Redesigning a minibinder against aldose 1-epimerase

The target is aldose 1-epimerase from Rikenellaceae, possibly a single domain of it: MTMVRIEQHVWGMTPEGEAIILYTLRNDRGAEVRLSNYGAAIVAAVMPDREGRMADVVLGYKHPEGYFHDGAAAGKSVGRCANRIAFGRMTVEGEEYALEVNNGQNHLHGGTNNFANRVWESRVETNRVVMSLLSEDGDQGYPGELCVEAVFDFDDDCSLEITYRARTDRTTVVNLTNHVYFNLAGDGSGSVLDHELRLNASQALEMNERQIPTGRLLDVAGTPQDFRDYRPFRPGIDAEFNHIRDFKGYDHPFVIDGWRPNILGEVGCLRDPRSGRCVEVLSSQPSVMIYTGNWLAGGCPETKTGGRYADYDGVAVECQNYPDAVNHPEFPSPLLRPGETYCQKIVFRFGNC

The starting binder is a 94-residue minibinder: MYFNLSQEDVKYVLEIQRLFFELKIDRKFKKKGSDGERDEELALLREMMRRINEIRRRGGSEEEYEKLREYFEEKGMAEEFDRLYNVFFPNPQH

In silico complex, binder last:
């Protein structure tokens, strides 16, 4: 059985005196992942290139305080509902809810004070890190008490598995993801537009100008969103297709082919041809958001390398339910009822290819 | 960069935070106030962490420290205060 070594340290404190912990998980290959209970976050992922040289391949900040005012939600667990709910309006079991409008005309990522800006309870269990959060009834406008658990498991094959579990006392909306950004050439090394993506996705969601799904699915064949074979981001970044140009790049949900509820399936793989590093992605979620970091400049504090992020310095790969699903009965339901258990997995397998 | 604490002290901080979380869960799934003495003690520990951290962040006077220590001593929690103070000021070497 794989034996990952886990160290834990007090990394910082919130003004309220809550300890911010940094967990370092090291495997027998010398690779490591660093996690924090602030936002249940992936802070670092140190992985070898094809010549064995180690680099940190995820975006993150130098100091715990940088996470308090983070415009990018780098590496953080987002909730209750990832991505947008149109106009901040939803109906759950006949009751209308008005959620904070915090992004243009829409509600984004669960609101300004969402799960990414919370101190989670955290502990080491067996050979993994478990983080827990209680989201009270009315939290950011959402109904019901929600108990949330994020379980992080890193192994000797350089696989990081995140399991999100949740239970509620009233019907509510839940769509949890991790907002990790990858730069497989190394954090702070520049643009990811020459990274190559392959997705198990023959369809993508059609988006309107407000970054809300229209309800229609688009066939990706022959379009700038056709990632069924490895393709760099750069050629499509300014395309007049599905509002890519309007969004300054990709910020788009793709439908995972062959998805079935509660089944871990292939999502795709991101690779950096220069270093040889790649990350294979698997998930039980029906979609993946691909966001090429179009708006990183100006919204991020000091990075782990001492600088500031520019646009396109990382690509987010967010396995989640469809954006705005609560307002689209044709999409997989985002509802969680009392007695049900929400359980979704996201797997990042780091390698060289 | 992180605080240079013993692993025993890190575990102590984590235990306190686990107890706060369990208290929140108990309020949702158990009879409220079934052990009011324990709940008061946990509330004092939370206040203690917040107030010591405030002194750490802004730099407090020796007088502020002594008054804060006396306050918790009167609550029967001087030992907890001294330990948590050491957690927040674990290596003031310069």
């Amino acid at each position: 059985m794989t034996m990952v070594r886990i160290e834990q340290h007090v990394w910082g404190m919130t003004p309220e005196g809550e300890a911010i912990i940094l967990y370092t998980l090291r495997n027998d290959r010398g690779a490591e992942v660093r996690l924090s209970n602030y936002g249940a976050a992936i802070v670092a992922a140190v992985m070898p290139d094809r010549e064995g040289r180690m680099a940190d391949v995820v975006l993150g900040y130098k100091h715990p305080e940088g996470y308090f005012h983070d415009g990018a939600a780098a590496g953080k667990s987002v909730g209750r509902c990832a991505n947008r709910i149109a106009f901040g309006r939803m109906t759950v079991e006949g009751e209308e809810y008005a959620l904070e409008v915090n992004n243009g005309q829409n509600h984004l990522h669960g609101g300004t004070n969402n799960f990414a800006n919370r101190v989670w309870e955290s502990r080491v269990e067996t050979n993994r890190v478990v983080m827990s959060l209680l989201s009270e009834d009315g939290d950011q406008g959402y109904p019901g008490e929600l108990c949330v658990e994020a379980v992080f498991d890193f192994d000797d094959d350089c696989s990081l598995e995140i399991t999100y579990r949740a239970r509620t006392d009233r019907t509510t909306v839940v769509n949890l993801t991790n907002h990790v950004y990858f730069n497989l050439a190394g954090d702070g090394s520049g643009s990811v537009l020459d990274h190559e993506l392959r997705l198990n996705a023959s369809q993508a969601l059609e988006m309107n100008e407000r970054q809300i799904p229209t309800g229609r699915l688009l066939d990706v064949a022959g379009t700038p969103q056709d990632f069924r074979d490895y393709r760099p981001f750069r050629p499509g970044i300014d395309a007049e297709f599905n509002h890519i140009r309007d969004f300054k790049g990709y910020d788009h949900p793709f439908v995972i082919d062959g998805w079935r509820p509660n089944i871990l399936g292939e999502v795709g793989c991101l690779r950096d041809p220069r270093s040889g590093r790649c990350v294979e992605v698997l998930s039980s979620q029906p979609s993946v958001m691909i966001y090429t970091g179009n708006w990183l400049a100006g919204g991020c504090p000091e990075t782990k390398t001492g600088g500031r992020y520019a646009d396109y310095d990382g690509v987010a790969v967010e396995c989640q339910n469809y954006p705005d699903a609560v307002n689209h009965p044709e999409f997989p339901s985002p509802l969680l009822r009392p007695g049900e258990t929400y359980c979704q997995k996201i797997v990042f397998r780091f390698g060289n290819c | 960069m992180y605080f240079n604490l013993s692993q025993e002290d890190v575990k102590y901080v984590l235990e306190i935070q686990r107890l706060f979380f369990e208290l929140k869960i108990d309020r949702k799934f158990k009879k409220k106030g079934s052990d009011g003495e324990r709940d008061e003690e946990l509330a004092l520990l939370r206040e203690m962490m917040r107030r010591i951290n405030e002194i750490r962040r802004r730099g407090g006077s020796e007088e502020e420290y002594e008054k804060l220590r006396e306050y918790f001593e009167e609550k029967g929690m001087a030992e907890e205060f001294d330990r948590l103070y050491n957690v927040f000021f674990p290596n003031p070497q310069h």

The site is made mostly of target strands. The binder's opening loop lies along target Val10 to Met13, with a backbone hydrogen bond between binder Phe3 and target Val10. Binder helix 1 runs from target Gln8 past Ile21 toward Cys147, while helices 2 and 4 meet the stretch from target Met13 to Gly17.

All structures and binding effects described here are computed, and none is measured. Each variant is built on the best design so far, called the reference, and compared with it.

What is the effect on binding of lysine in place of binder Arg18, together with proline in place of Phe21?

Result: Strongly unfavourable; predicted binding suffers badly. In the reference, these helix 1 residues contribute unequally: Arg18 grazes target Glu121, while Phe21 rests against target Glu121, Ser132 and Leu133. The variant has no reliable bound model. Proline removes the aromatic ring and tends to break helices, making it the likelier cause, although the substitutions are not separated. Neither is kept.

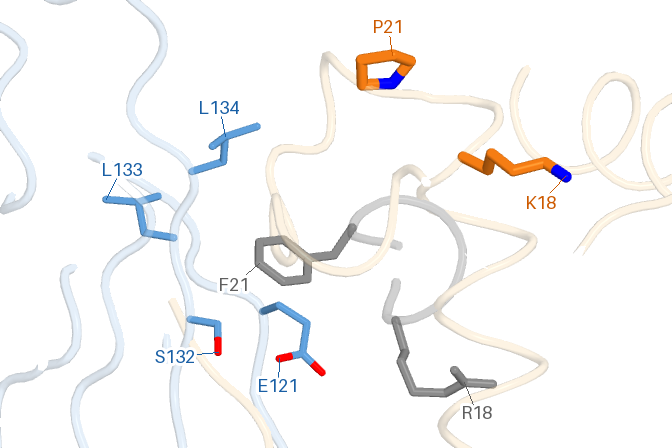
Proline at binder 21 and lysine at 18, overlaid on the reference pose, with old side chains gray, new ones orange and target Glu121, Ser132, Leu133 and Leu134 blue. Throughout, dashed lines are the polar contacts of just the one model drawn; a bond that most other predictions lack is treated as absent in the text.

If we introduce arginine in place of binder Asn53, does binding go down?

Result: Yes, it is predicted to drop sharply. Asn53, on helix 2, touches target Met13 and hydrogen bonds to the backbone of target Thr14. With arginine, the binder cannot be placed with confidence. A short amide probably suits this close approach to the backbone better than a long, charged side chain. Asn53 stays.

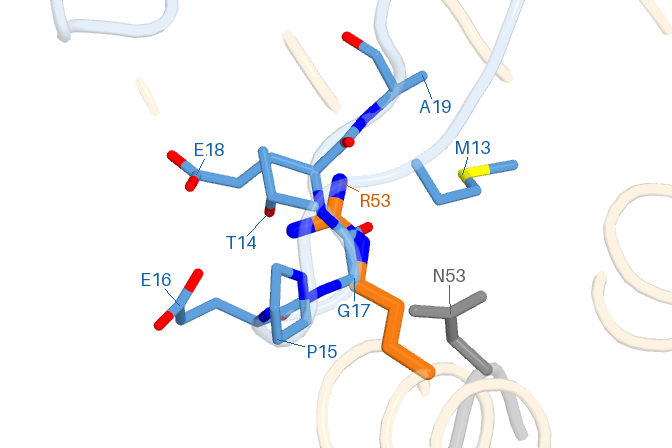
Arginine at binder 53, overlaid on the reference pose beside target Met13 through Ala19.

With glycine in place of binder Phe21 and histidine in place of Arg27, is binding stronger or weaker?

Result: Much weaker, by prediction. Arg27, also on helix 1, has no lasting contact with the target, whereas Phe21 covers the patch around target Ser132. No convincing complex emerges. Glycine would leave that patch bare and loosen the helix, which plausibly explains the loss, though histidine may contribute. The reference is unchanged.

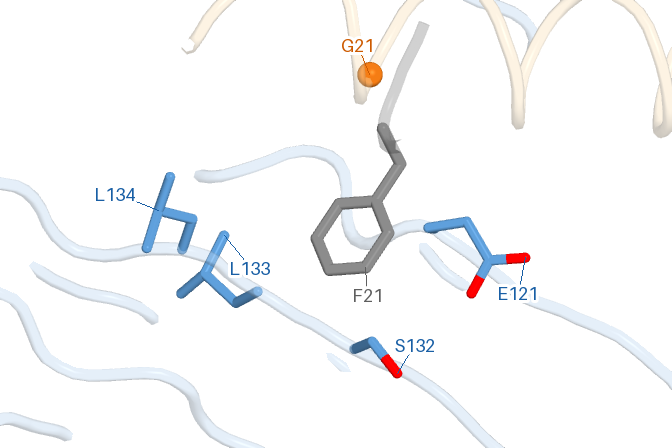
Glycine at binder 21, overlaid on the reference pose near target Glu121 and Ser132 through Leu134.

What impact does leucine in place of binder Gln17 have on binding strength?

Result: Computed binding strength decreases greatly. Gln17 reaches from helix 1 to lie against target Ala19 and hydrogen bond to its backbone. Leucine's side chain cannot make that bond, and the variant finds no dependable position on the target. This suggests that the polar tip matters, and glutamine is retained.

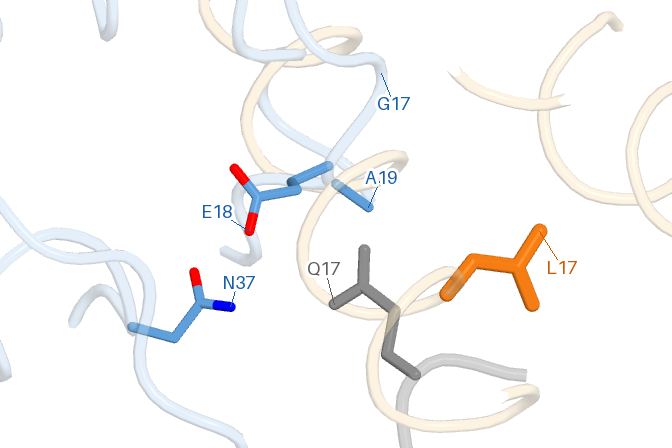
Leucine at binder 17, overlaid on the reference pose near target Gly17, Glu18, Ala19 and Asn37.

Is a variant with isoleucine in place of binder Val87 and tyrosine in place of Phe88 predicted to strengthen or weaken binding?

Result: It is predicted to strengthen it. On helix 4, position 87 only brushes target Met13 before and after. Tyr88 preserves the ring's contact with that methionine and adds a hydrogen bond to the backbone of target Gly17. Elsewhere, binder Lys24 and Phe29 gain contact with target Leu134, while binder Gln17 loses its packing against Ala19. The new hydroxyl is an attractive explanation, but neither substitution is tested alone. Both enter the reference.

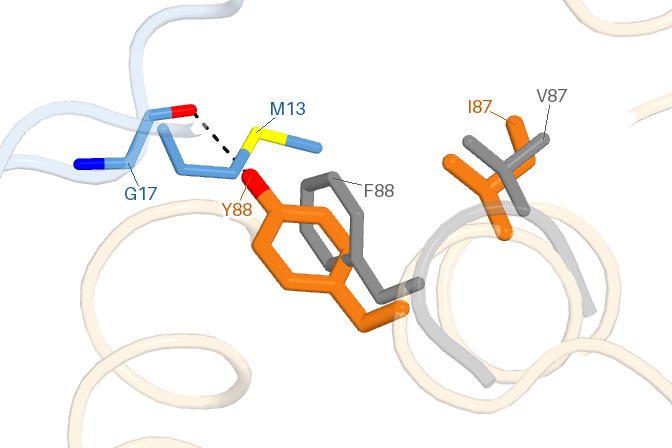
Tyrosine at binder 88 and isoleucine at 87, with target Met13 and Gly17.

How would binding shift if the binder took on asparagine in place of Gln17?

Result: It would likely weaken, according to the model. The shorter amide still bonds to the backbone of target Ala19. However, binder Phe3 loses contact with target Met13, and binder Lys28 loses its salt bridge to target Glu145. Keeping the bond with less reach may pull the binder slightly out of position. Gln17 stays.

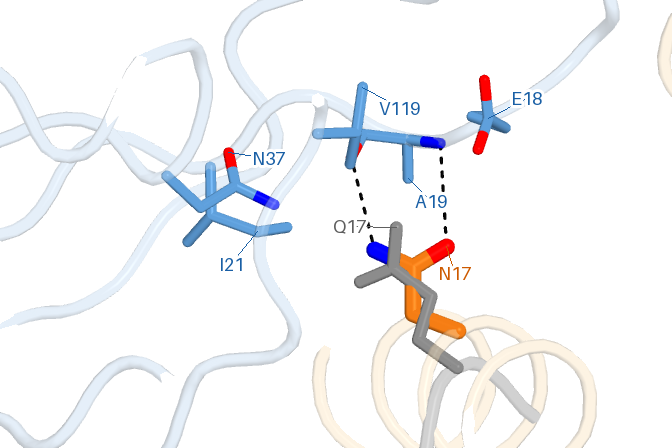
Asparagine at binder 17, with target Glu18, Ala19, Ile21, Asn37 and Val119.

How would you characterise the effect of glutamate in place of binder Gln17 and glutamine in place of Phe29?

Result: Very unfavourable; predicted binding suffers heavily. In the reference, Gln17 bonds to the target's Ala19 backbone, and Phe29, further along helix 1, lies against target Leu134 and Glu145. The variant yields no trustworthy complex. Charged glutamate cannot donate a hydrogen bond, and glutamine lacks phenylalanine's broad nonpolar face, so either could be responsible. Both are discarded.

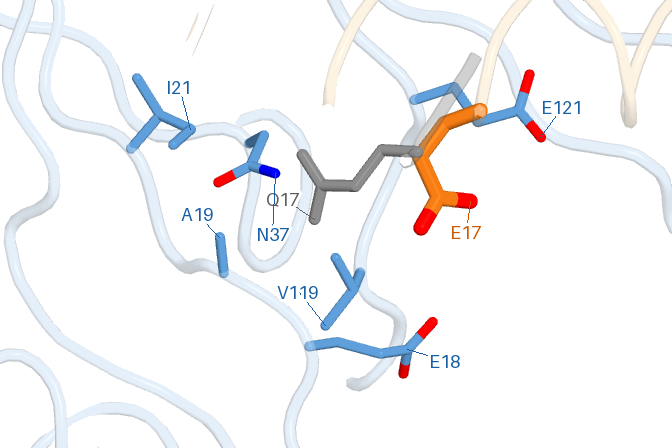
Glutamate at binder 17, with target residues including Glu18, Ala19 and Glu121.

If we introduce phenylalanine in place of binder Leu14 and isoleucine in place of Phe21, does binding go down?

Result: Yes, the prediction falls steeply. On helix 1, Leu14 sits against target Ile21, and Phe21 spans target Glu121 and Ser132 to Leu134. The variant's placement is too uncertain to read contacts from. A ring may crowd position 14, or isoleucine may cover too little at position 21. The reference stands.

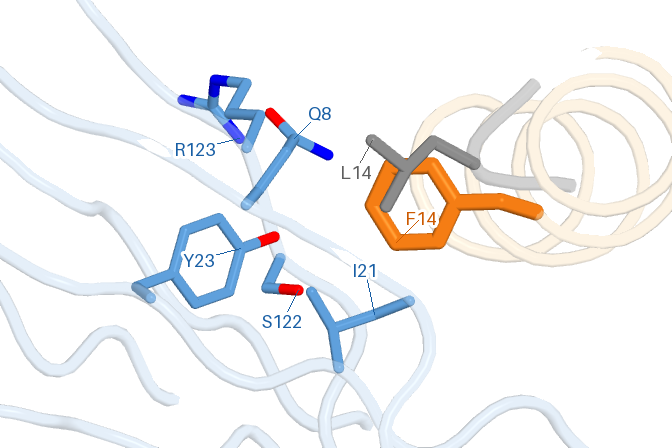
Phenylalanine at binder 14, with target Gln8, Ile21, Tyr23, Ser122 and Arg123.

Which word fits binding with glutamine in place of binder Lys11 and asparagine in place of Ile87: stronger or weaker?

Result: Weaker, by a large predicted margin. On helix 1, Gln11 forms a hydrogen bond to target Gln8, which lysine hardly reaches. Asn87 gives up a light touch on target Met13, and binder Lys28 and Phe29 lose contact with target Leu134. These modest changes do not fully explain so large a loss; a polar residue at 87 may disturb the binder's own packing. This pair is set aside.

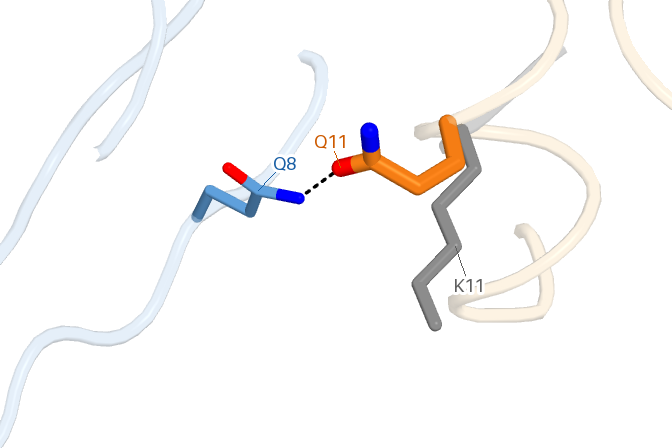
Glutamine at binder 11, with target Gln8.

What does proline in place of binder Ile87 do to binding strength?

Result: Modelled binding strength decreases severely. Ile87 only skims target Met13, yet its replacement leaves no credible bound arrangement. Proline probably distorts helix 4 next to Tyr88, which does engage the target. Ile87 remains.

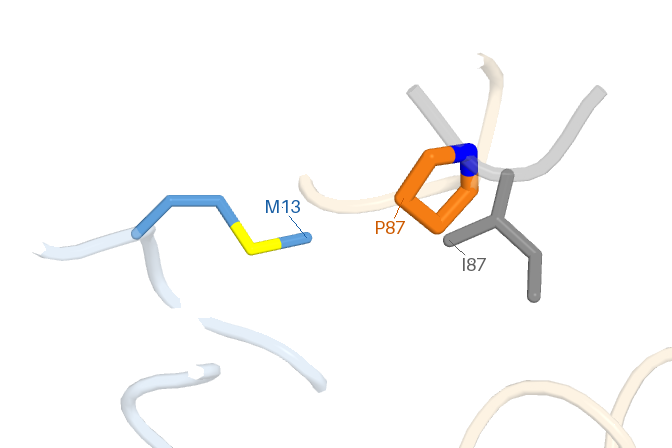
Proline at binder 87, overlaid on the reference pose beside target Met13.

Is isoleucine in place of binder Leu14 predicted to strengthen or weaken binding?

Result: It is predicted to strengthen it. Isoleucine keeps the contact with target Ile21 and also reaches target Gln8, while binder Val10 gains contact with target His9 and Val10. Some contacts disappear, including the bond from binder Asn53 to target Thr14. The same nonpolar bulk, branched differently, seems to seat this part of helix 1 better. Ile14 is carried forward.

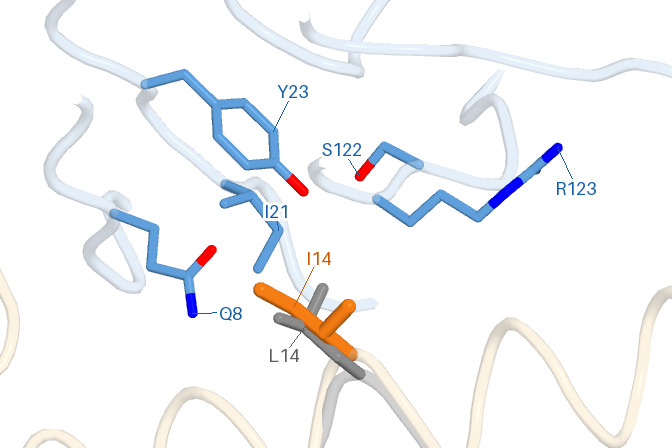
Isoleucine at binder 14, with target Gln8, Ile21, Tyr23, Ser122 and Arg123.

How would binding shift with glutamine in place of binder Lys11 and methionine in place of Leu23?

Result: It is expected to strengthen. Gln11 again turns a marginal contact with target Gln8 into a hydrogen bond. Position 23, on helix 1, has no steady target contact with either side chain. On helix 2, binder Arg46 gains a salt bridge to target Glu18, and binder Arg50 regains contact with target Glu16. The credit cannot be divided, but this outcome points to Asn87 as the likelier problem in the earlier Gln11 variant. Gln11 and Met23 join the reference.

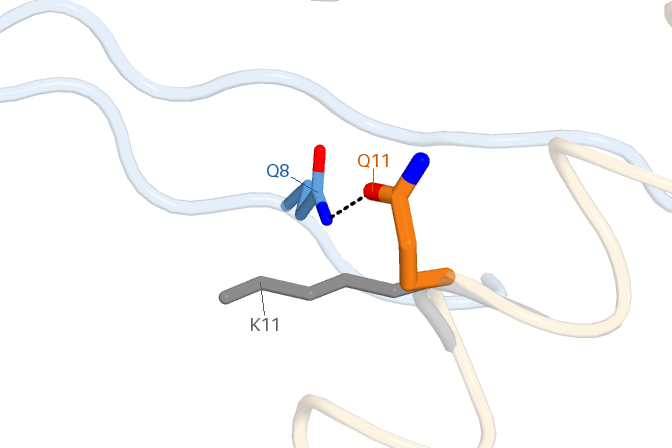
Glutamine replacing binder Lys11, beside target Gln8.

What is the effect on binding of alanine in place of binder Leu19?

Result: Favourable; predicted binding improves. Neither side chain at this helix 1 position makes lasting contact with the target, so the effect appears indirect. Binder Arg18 now meets target Arg123, and binder Phe29 meets target Arg167 and Thr168, while binder Lys28 leaves target Glu145. Alanine is small and favours helices, and may let this one settle differently. Ala19 is kept.

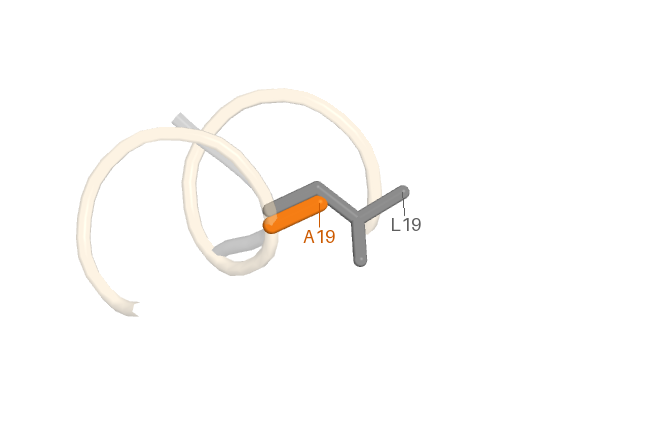
Alanine at binder 19, with no target residue near enough to be drawn.

If we introduce histidine in place of binder Gln17 and threonine in place of Arg56, does binding go down?

Result: Yes, it drops in the prediction. His17 lies against target Val119 and Glu121, giving up glutamine's bond to the Ala19 backbone. On helix 2, the shorter Thr56 loses arginine's contact with target Met13. Either loss could account for the decline, and neither substitution is adopted.

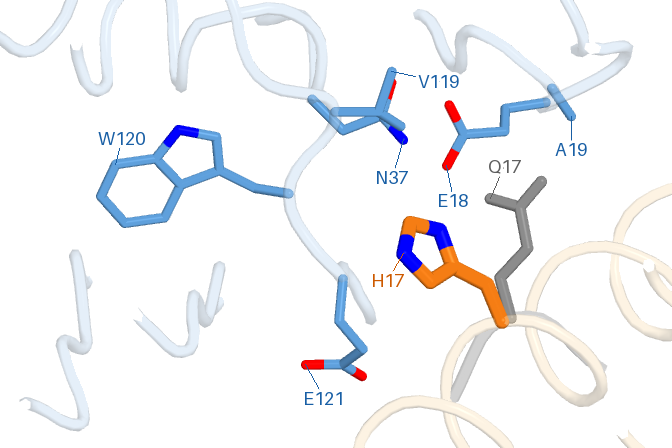
Histidine at binder 17, with target residues including Ala19, Val119 and Glu121.

With tryptophan in place of binder Met49, is binding stronger or weaker?

Result: Weaker, as computed. Met49, on helix 2, makes only glancing contact with target Gly17 and Ala19, whereas tryptophan presses against target Glu16, Gly17 and Glu18. Yet binder Phe29 loses target Arg167 and Thr168, and binder Lys31 loses its salt bridge to target Asp169. The bulky ring may tilt the binder, gaining local contact at the expense of the far end. Met49 stays.

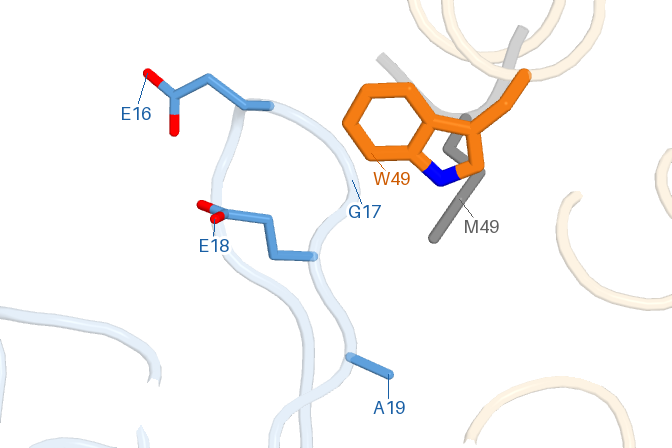
Tryptophan at binder 49, with target Glu16 through Ala19.

The best design overall carries Gln11, Ile14, Ala19, Met23, Ile87 and Tyr88. Its interface is modelled with confidence, and its predicted binding is far better than that of the starting binder.

Its sequence is: MYFNLSQEDVQYVIEIQRAFFEMKIDRKFKKKGSDGERDEELALLREMMRRINEIRRRGGSEEEYEKLREYFEEKGMAEEFDRLYNIYFPNPQH

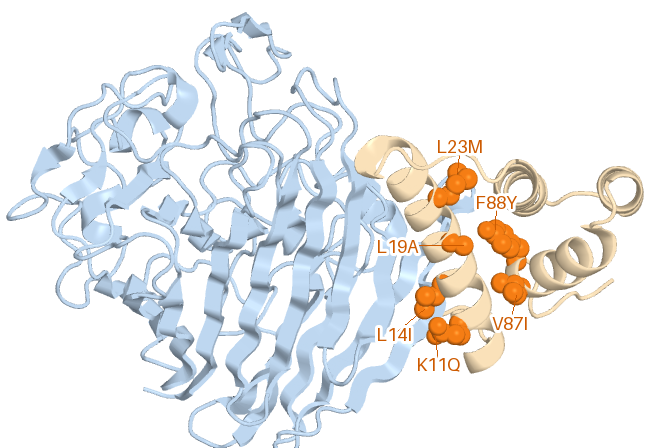
The whole final complex, with the target pale blue, the binder pale orange and side chains that differ from the start as orange spheres.

The predictions favour a binder that pairs its Phe3 backbone with target Val10 and lays helix 1 across the strands. Along that helix, they favour isoleucine at 14 against target Ile21, glutamine at 17 reaching the Ala19 backbone, and phenylalanines at 21 and 29 near target Leu133 and Cys147, although those rings are only ever replaced alongside another substitution. Around target Met13 to Gly17, they favour a compact amide at binder 53 and the pairing of Ile87 with Tyr88. In the best model, binder Gln11 bonds to target Gln8, and binder Lys28, Lys31 and Arg46 form salt bridges with target Glu136, Asp169 and Glu18, respectively. Away from the interface, a small residue suits binder position 19.

The predictions argue against proline in the contacting helices, changes to the length or chemistry of binder Gln17, oversized residues at 49 or 53, and probably a polar residue at 87. What they favour throughout is closely fitted nonpolar contact, supported by polar side chains just long enough to bond to the target's backbone.